# Side-chain changes in a nanobody against a Rhodobacterales carrier domain

The target is a carrier domain-containing protein from Rhodobacterales, and the sequence used may represent a single domain. The site is largely helical, with some loop residues, and mixes nonpolar side chains with acidic and small polar ones.

Target sequence: MTNSIPSALREYARELLDITDLPEDAMFLELGGNSLSAVMLANRLEEDFGIRVCTEDILVSTLPELDEICSGLSPEG

Starting nanobody (VHH): EVQLVESGGGVVQPGGSLRLSCAASGSVFNILAMAWYRQAPGKQRELVALIKSDGRIRSADSVKGRFTISRVNAKDTVYLQMNSLRPEDTALYYCYMITLSDFDVFPYWGQGTLVTVSS

Predicted structure:
Amino acid sequence: MTNSIPSALREYARELLDITDLPEDAMFLELGGNSLSAVMLANRLEEDFGIRVCTEDILVSTLPELDEICSGLSPEG
Amino acid sequence: EVQLVESGGGVVQPGGSLRLSCAASGSVFNILAMAWYRQAPGKQRELVALIKSDGRIRSADSVKGRFTISRVNAKDTVYLQMNSLRPEDTALYYCYMITLSDFDVFPYWGQGTLVTVSS
Repeated sequence: MTNSIPSALREYARELLDITDLPEDAMFLELGGNSLSAVMLANRLEEDFGIRVCTEDILVSTLPELDEICSGLSPEG
Repeated sequence: EVQLVESGGGVVQPGGSLRLSCAASGSVFNILAMAWYRQAPGKQRELVALIKSDGRIRSADSVKGRFTISRVNAKDTVYLQMNSLRPEDTALYYCYMITLSDFDVFPYWGQGTLVTVSS
């Protein structure tokens, strides 16, 4: 099983925003995200990986920035 | 009604420095990010640097190591320190803020301040 957070983030974004092209220099809001889709992304991350990302951070972050945020939140216990 | 007021633009020689500032003229709530964009004649507007509410920073590769974005946490003020200026940095520099109001994201743009780098 090879579920990584970066791969999951891109899959969630494609599904939630109904897009296939994910420019890495675009913020989530620039990909077409809004508060609802940011909440849905945060919920999926919590459910699948046990991490809680602030929805405000999701809105103004690029996918590589979200990769870094999630890496810093990975549980150690 | 929120308005962004830029200052600090001007004419400098190559290798010089300028510090741009931008402040909101009204009360703003829930600022998610503050940024500087620039537009040179005949080119598209581009991001120079952005600082998020959590303090993380994004900068264009062309300005890394030369330009530094900062904000004052107690105020709705953002700065751009520009060092080692080059003629290609000549542009109209715009302040930009992203806010969140309940369900929606709202961008605000300043009018721009002109930076000219020439010998």

All structures and effects on binding are computed predictions rather than measurements. Numbering is sequential along each chain and follows no antibody scheme. Each design alters the template, the best nanobody so far, and is compared with it.

## 1. K52N

With K52N in CDR2, the nanobody is expected to be a much weaker binder. The lysine lies against target V60, hydrogen-bonds to S61 and forms a salt bridge with E65. Asparagine is shorter and uncharged, which may explain why no reliable complex emerges.

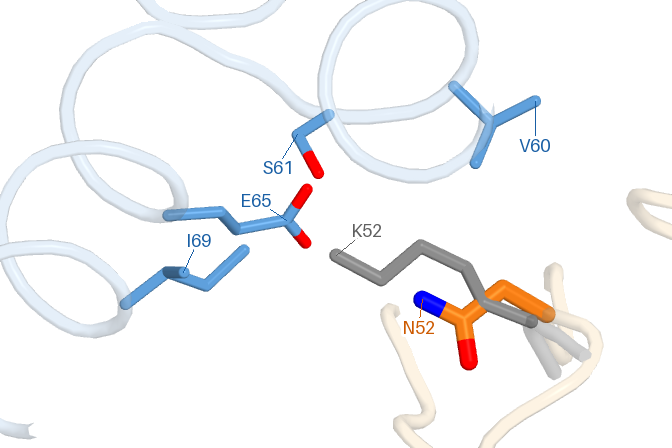
K52N beside target V60, S61, E65 and I69, with the old side chain gray, the new one orange and target residues blue. Only one of the repeated predictions is pictured each time, with dashes for its possible hydrogen bonds; the discussion ignores those that don't recur across predictions.

## 2. L32F

The CDR1 change L32F is also expected to give a much weaker binder. Leucine nestles against target E56, L59 and V60, whereas the phenylalanine design cannot be placed with confidence. A rigid ring may be too bulky here.

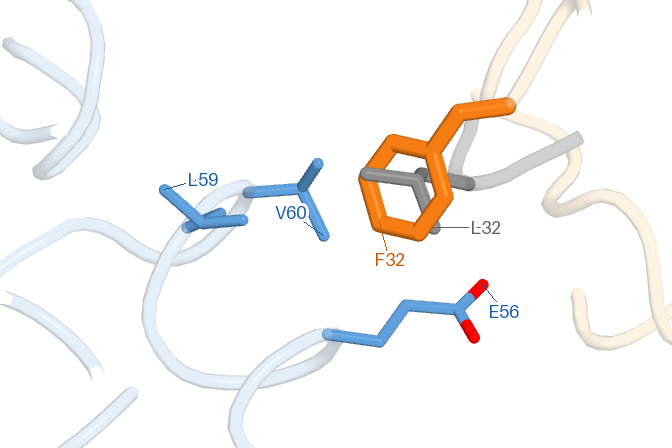
L32F with target E56, L59 and V60.

## 3. D54N, S101R and F106Y

Combining D54N in CDR2 with S101R and F106Y in CDR3 is expected to yield a stronger binder. Nanobody D54 sits near the like charge of target D57. Asparagine hydrogen-bonds to that residue instead, and nanobody K52 and R56 gain salt bridges to it. Positions 101 and 106 make no lasting target contact before or after. Relief of repulsion is plausible, although no change is tested alone. All three enter the template.

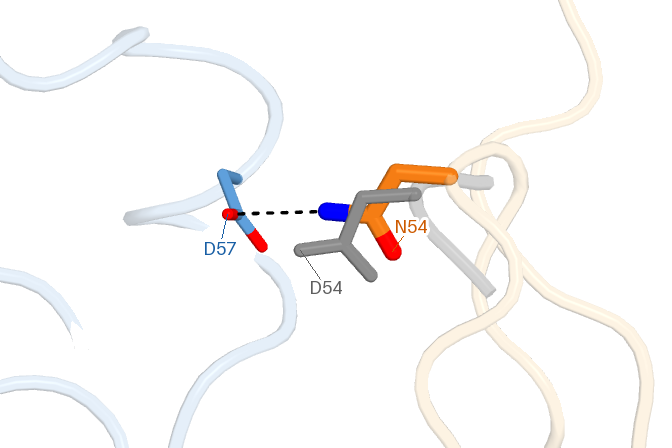
D54N with target D57.

## 4. N54F

A weaker binder is expected from N54F. The ring rests against target C54 and D57 but cannot keep the hydrogen bond to D57, suggesting that a polar partner suits this carboxylate better.

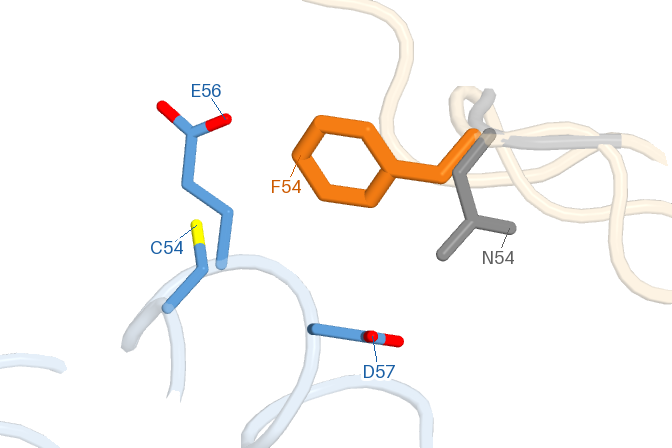
N54F with target C54, E56 and D57.

## 5. K52R, R56I and F103M

Together, K52R, R56I and F103M are expected to make a much weaker binder. In the template, K52 pairs with target D57 and E65, R56 meets D57 and I69, and F103 in CDR3 touches S35 and hydrogen-bonds to it through the backbone. The new complex is too uncertain to show which change is responsible.

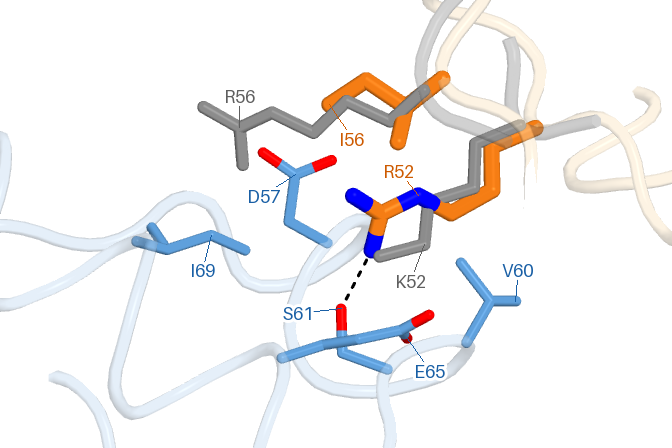
K52R and R56I with target D57, V60, S61, E65 and I69.

## 6. L50I, R56G and F103I

This design, carrying L50I, R56G and F103I, is expected to be a much weaker binder. CDR2 position 50 still only grazes target M27. Glycine gives up the arginine's contacts with target D57 and I69, and I103 touches S35 without the backbone hydrogen bond. Nanobody K52 also loses its salt bridge to target D57, and R58 its bond to the V60 backbone. The cost may be spread across this polar network.

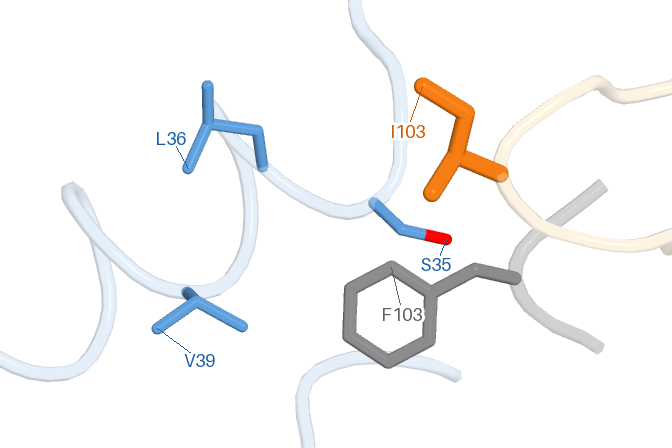
F103I with target S35, L36 and V39.

## 7. L100N, F103Y and V105M

The CDR3 changes L100N, F103Y and V105M are expected to produce a weaker binder. Position 100 trades contact with target E56 for a hydrogen bond to S35, while Y103 stays against S35 but loses the backbone bond. M105 reaches target L29 and N34 as well as L59, and nanobody I98 leaves target M27. The new contacts apparently fail to offset the losses.

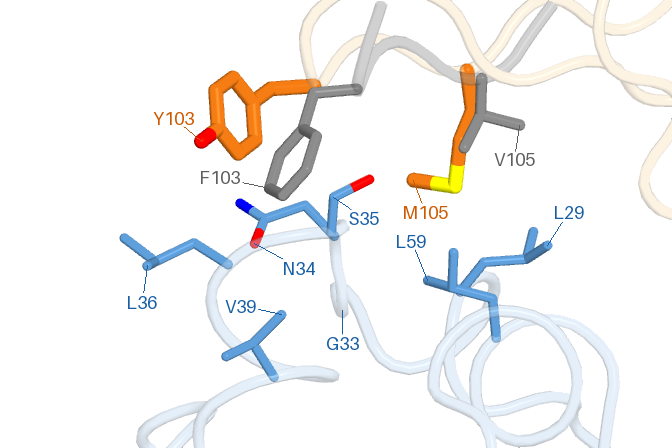
V105M and F103Y with target L29, G33, N34, S35, L36, V39 and L59.

## 8. L32Y, K52R and V105I

A much weaker binder is expected when L32Y, K52R and V105I are combined. No dependable binding mode remains to compare with the template, where L32 and V105 both touch target L59 and K52 bridges D57 and E65. The result echoes design 2, with its ring at position 32, and design 5, which shares K52R, but isolates no cause.

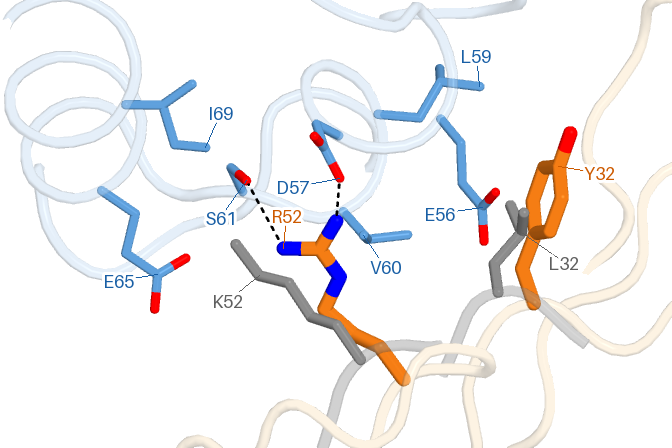
K52R and L32Y with target E56, D57, L59, V60, S61, E65 and I69.

## 9. V105N

On its own, V105N is expected to give a weaker binder. Valine touches target L59, whereas asparagine lies against L29. Nanobody I98 and L100 lose contact with target M27 and E56, respectively, and the F103 backbone bond to S35 disappears. A polar group among these leucines may unsettle CDR3.

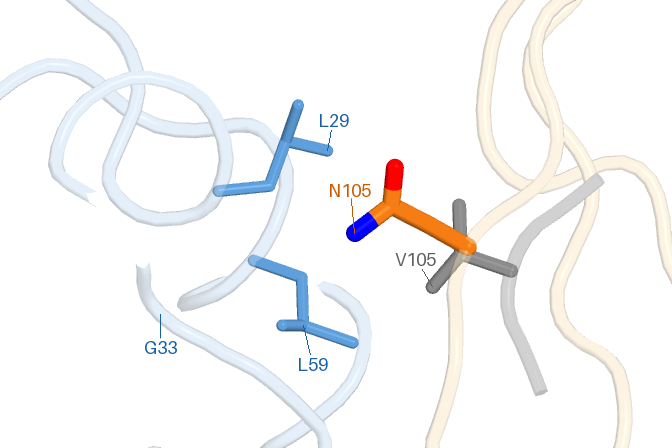
V105N with target L29, G33 and L59.

## 10. R58F, I98W and L100F

With R58F, I98W and L100F, the nanobody is expected to be a much weaker binder. In the template, R58 in CDR2 bonds to target E65 and the V60 backbone, I98 covers M27, L29 and V60, and L100 meets E56. The aromatic replacements yield no credible complex, perhaps through crowding, lost charge or both.

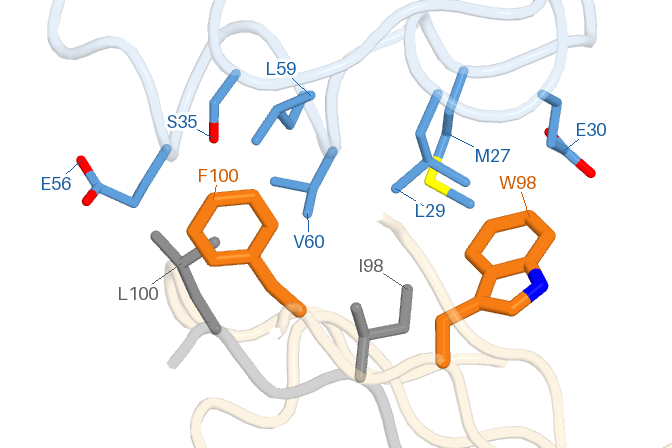
I98W and L100F with target M27, L29, E30, S35, E56, L59 and V60.

## 11. K52T

K52T is expected to make a weaker binder. Threonine keeps contact with target V60 but loses the bonds to D57, S61 and E65. Nanobody R56 takes over S61 and E65, which may explain why the penalty is milder than with asparagine.

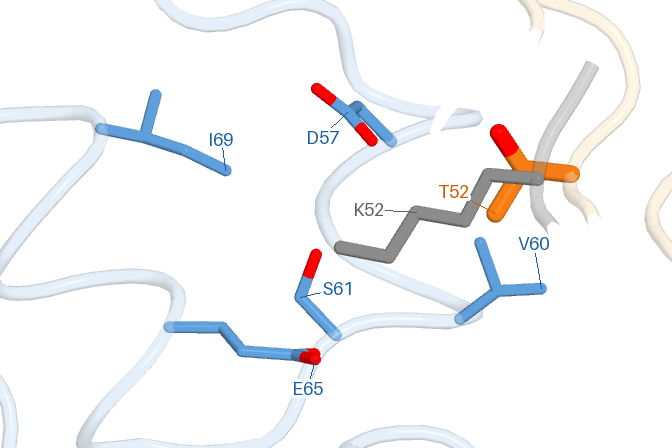
K52T with target D57, V60, S61, E65 and I69.

## 12. I98L

After I98L, the nanobody is expected to be a comparable binder. Leucine keeps target L29 while releasing M27 and V60, and nanobody V105 gains contact with L29. The nonpolar contacts seem to rearrange without net benefit, and the template keeps isoleucine.

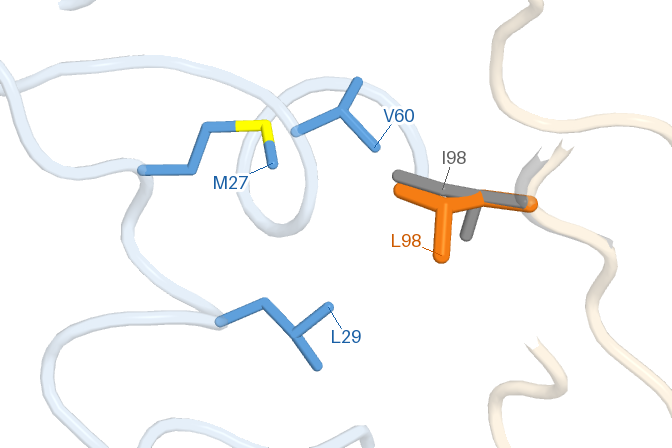
I98L with target M27, L29 and V60.

## 13. L50I

Tested alone, L50I is expected to give a weaker binder. Isoleucine meets target M27 more fully, nanobody K52 gains a bond to the target V60 backbone, and N54 settles against target D57. However, K52 and R56 lose their salt bridges to D57, and K52 its bond to S61. Branching near the backbone may shift CDR2 unfavorably.

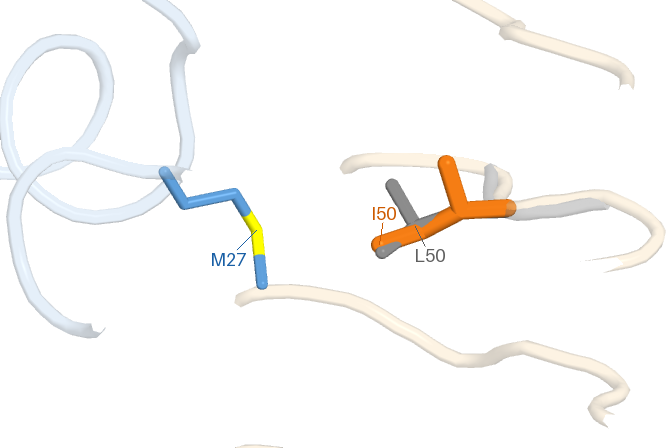
L50I with target M27.

## 14. R56K

The R56K design is expected to be neither a stronger nor a weaker binder. Lysine makes no persistent target contact, so the arginine's interactions with target D57 and I69 appear dispensable. The template keeps arginine.

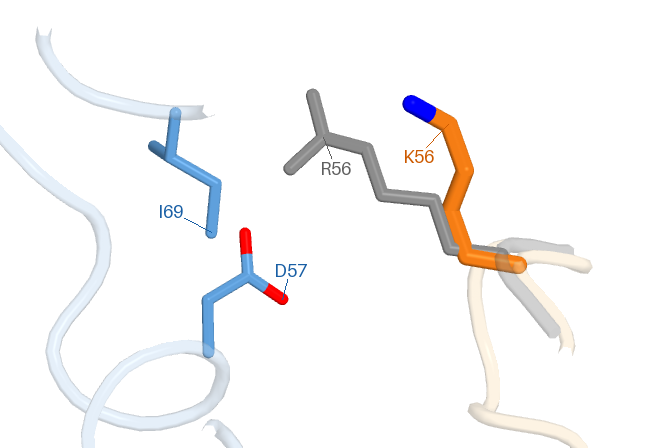
R56K with target D57 and I69.

## 15. P107F

A stronger binder is expected from P107F in CDR3. Proline has no lasting target contact, whereas phenylalanine lies against target L29. Nanobody V105 also reaches L29 and F103 gains target V39, although R56 loses its salt bridge to D57. Broader nonpolar burial probably accounts for the gain, and F107 joins the template.

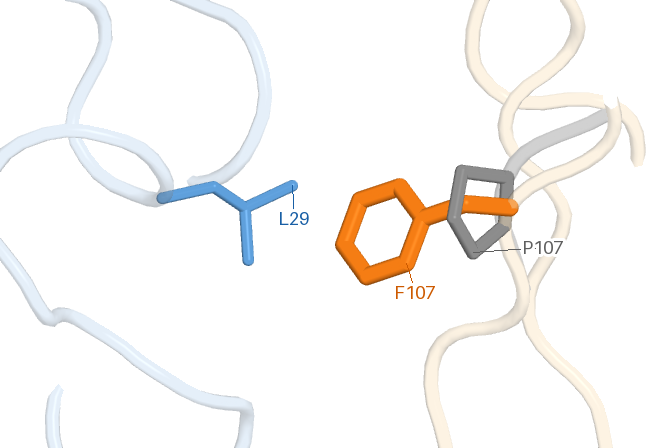
P107F with target L29.

## 16. R58W, I98Y and L100N

Introducing R58W, I98Y and L100N is expected to give a much weaker binder. The changes remove the arginine that bonds to target V60 and E65, along with aliphatic side chains touching M27, V60 and E56. As in design 10, the placement is unreliable and the individual effects cannot be separated.

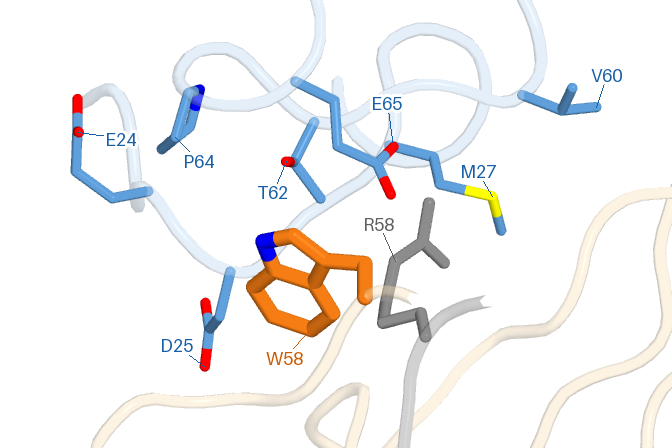
R58W with target E24, D25, M27, V60, T62, P64 and E65.

## What the target favors

The best design overall is design 15, carrying D54N, S101R, F106Y and P107F. It is expected to be a much stronger binder than the starting nanobody, although its modelled interface is only moderately certain.

Final nanobody: EVQLVESGGGVVQPGGSLRLSCAASGSVFNILAMAWYRQAPGKQRELVALIKSNGRIRSADSVKGRFTISRVNAKDTVYLQMNSLRPEDTALYYCYMITLRDFDVYFYWGQGTLVTVSS

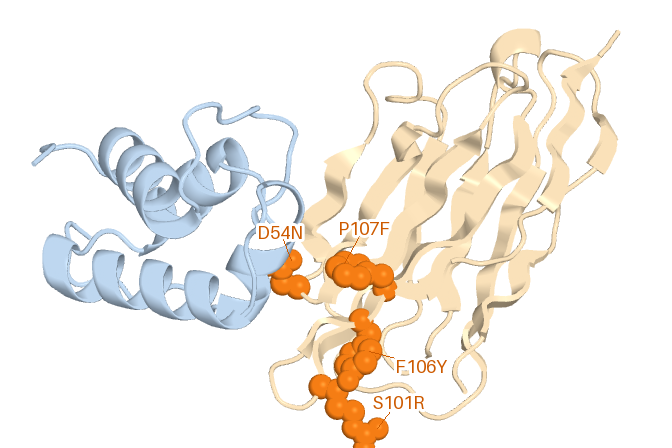
The final complex, with the target pale blue, the nanobody pale orange and side chains that differ from the start as orange spheres.

At the acidic patch around target D57 and E65, the predictions favor lysine at nanobody position 52 and a neutral hydrogen-bonding residue at 54. R58 links target E65 and the V60 backbone, though it is only replaced in combinations. Position 56, which ends up paired with target E68, accepts arginine or lysine.

Over target M27, L29, L59 and V60, the predictions favor nonpolar residues: L32 and A33, isoleucine or leucine at 98, V105 and an aromatic ring at 107. Nanobody L100 rests against target E56, while F103 covers S35, L36 and V39 and supplies a backbone hydrogen bond.

They disfavor short neutral residues at nanobody position 52, phenylalanine at 32 or 54, isoleucine at 50 and asparagine at 105. On less direct evidence, an acid facing target D57 and aromatic rings at 58 and 98 are also best avoided.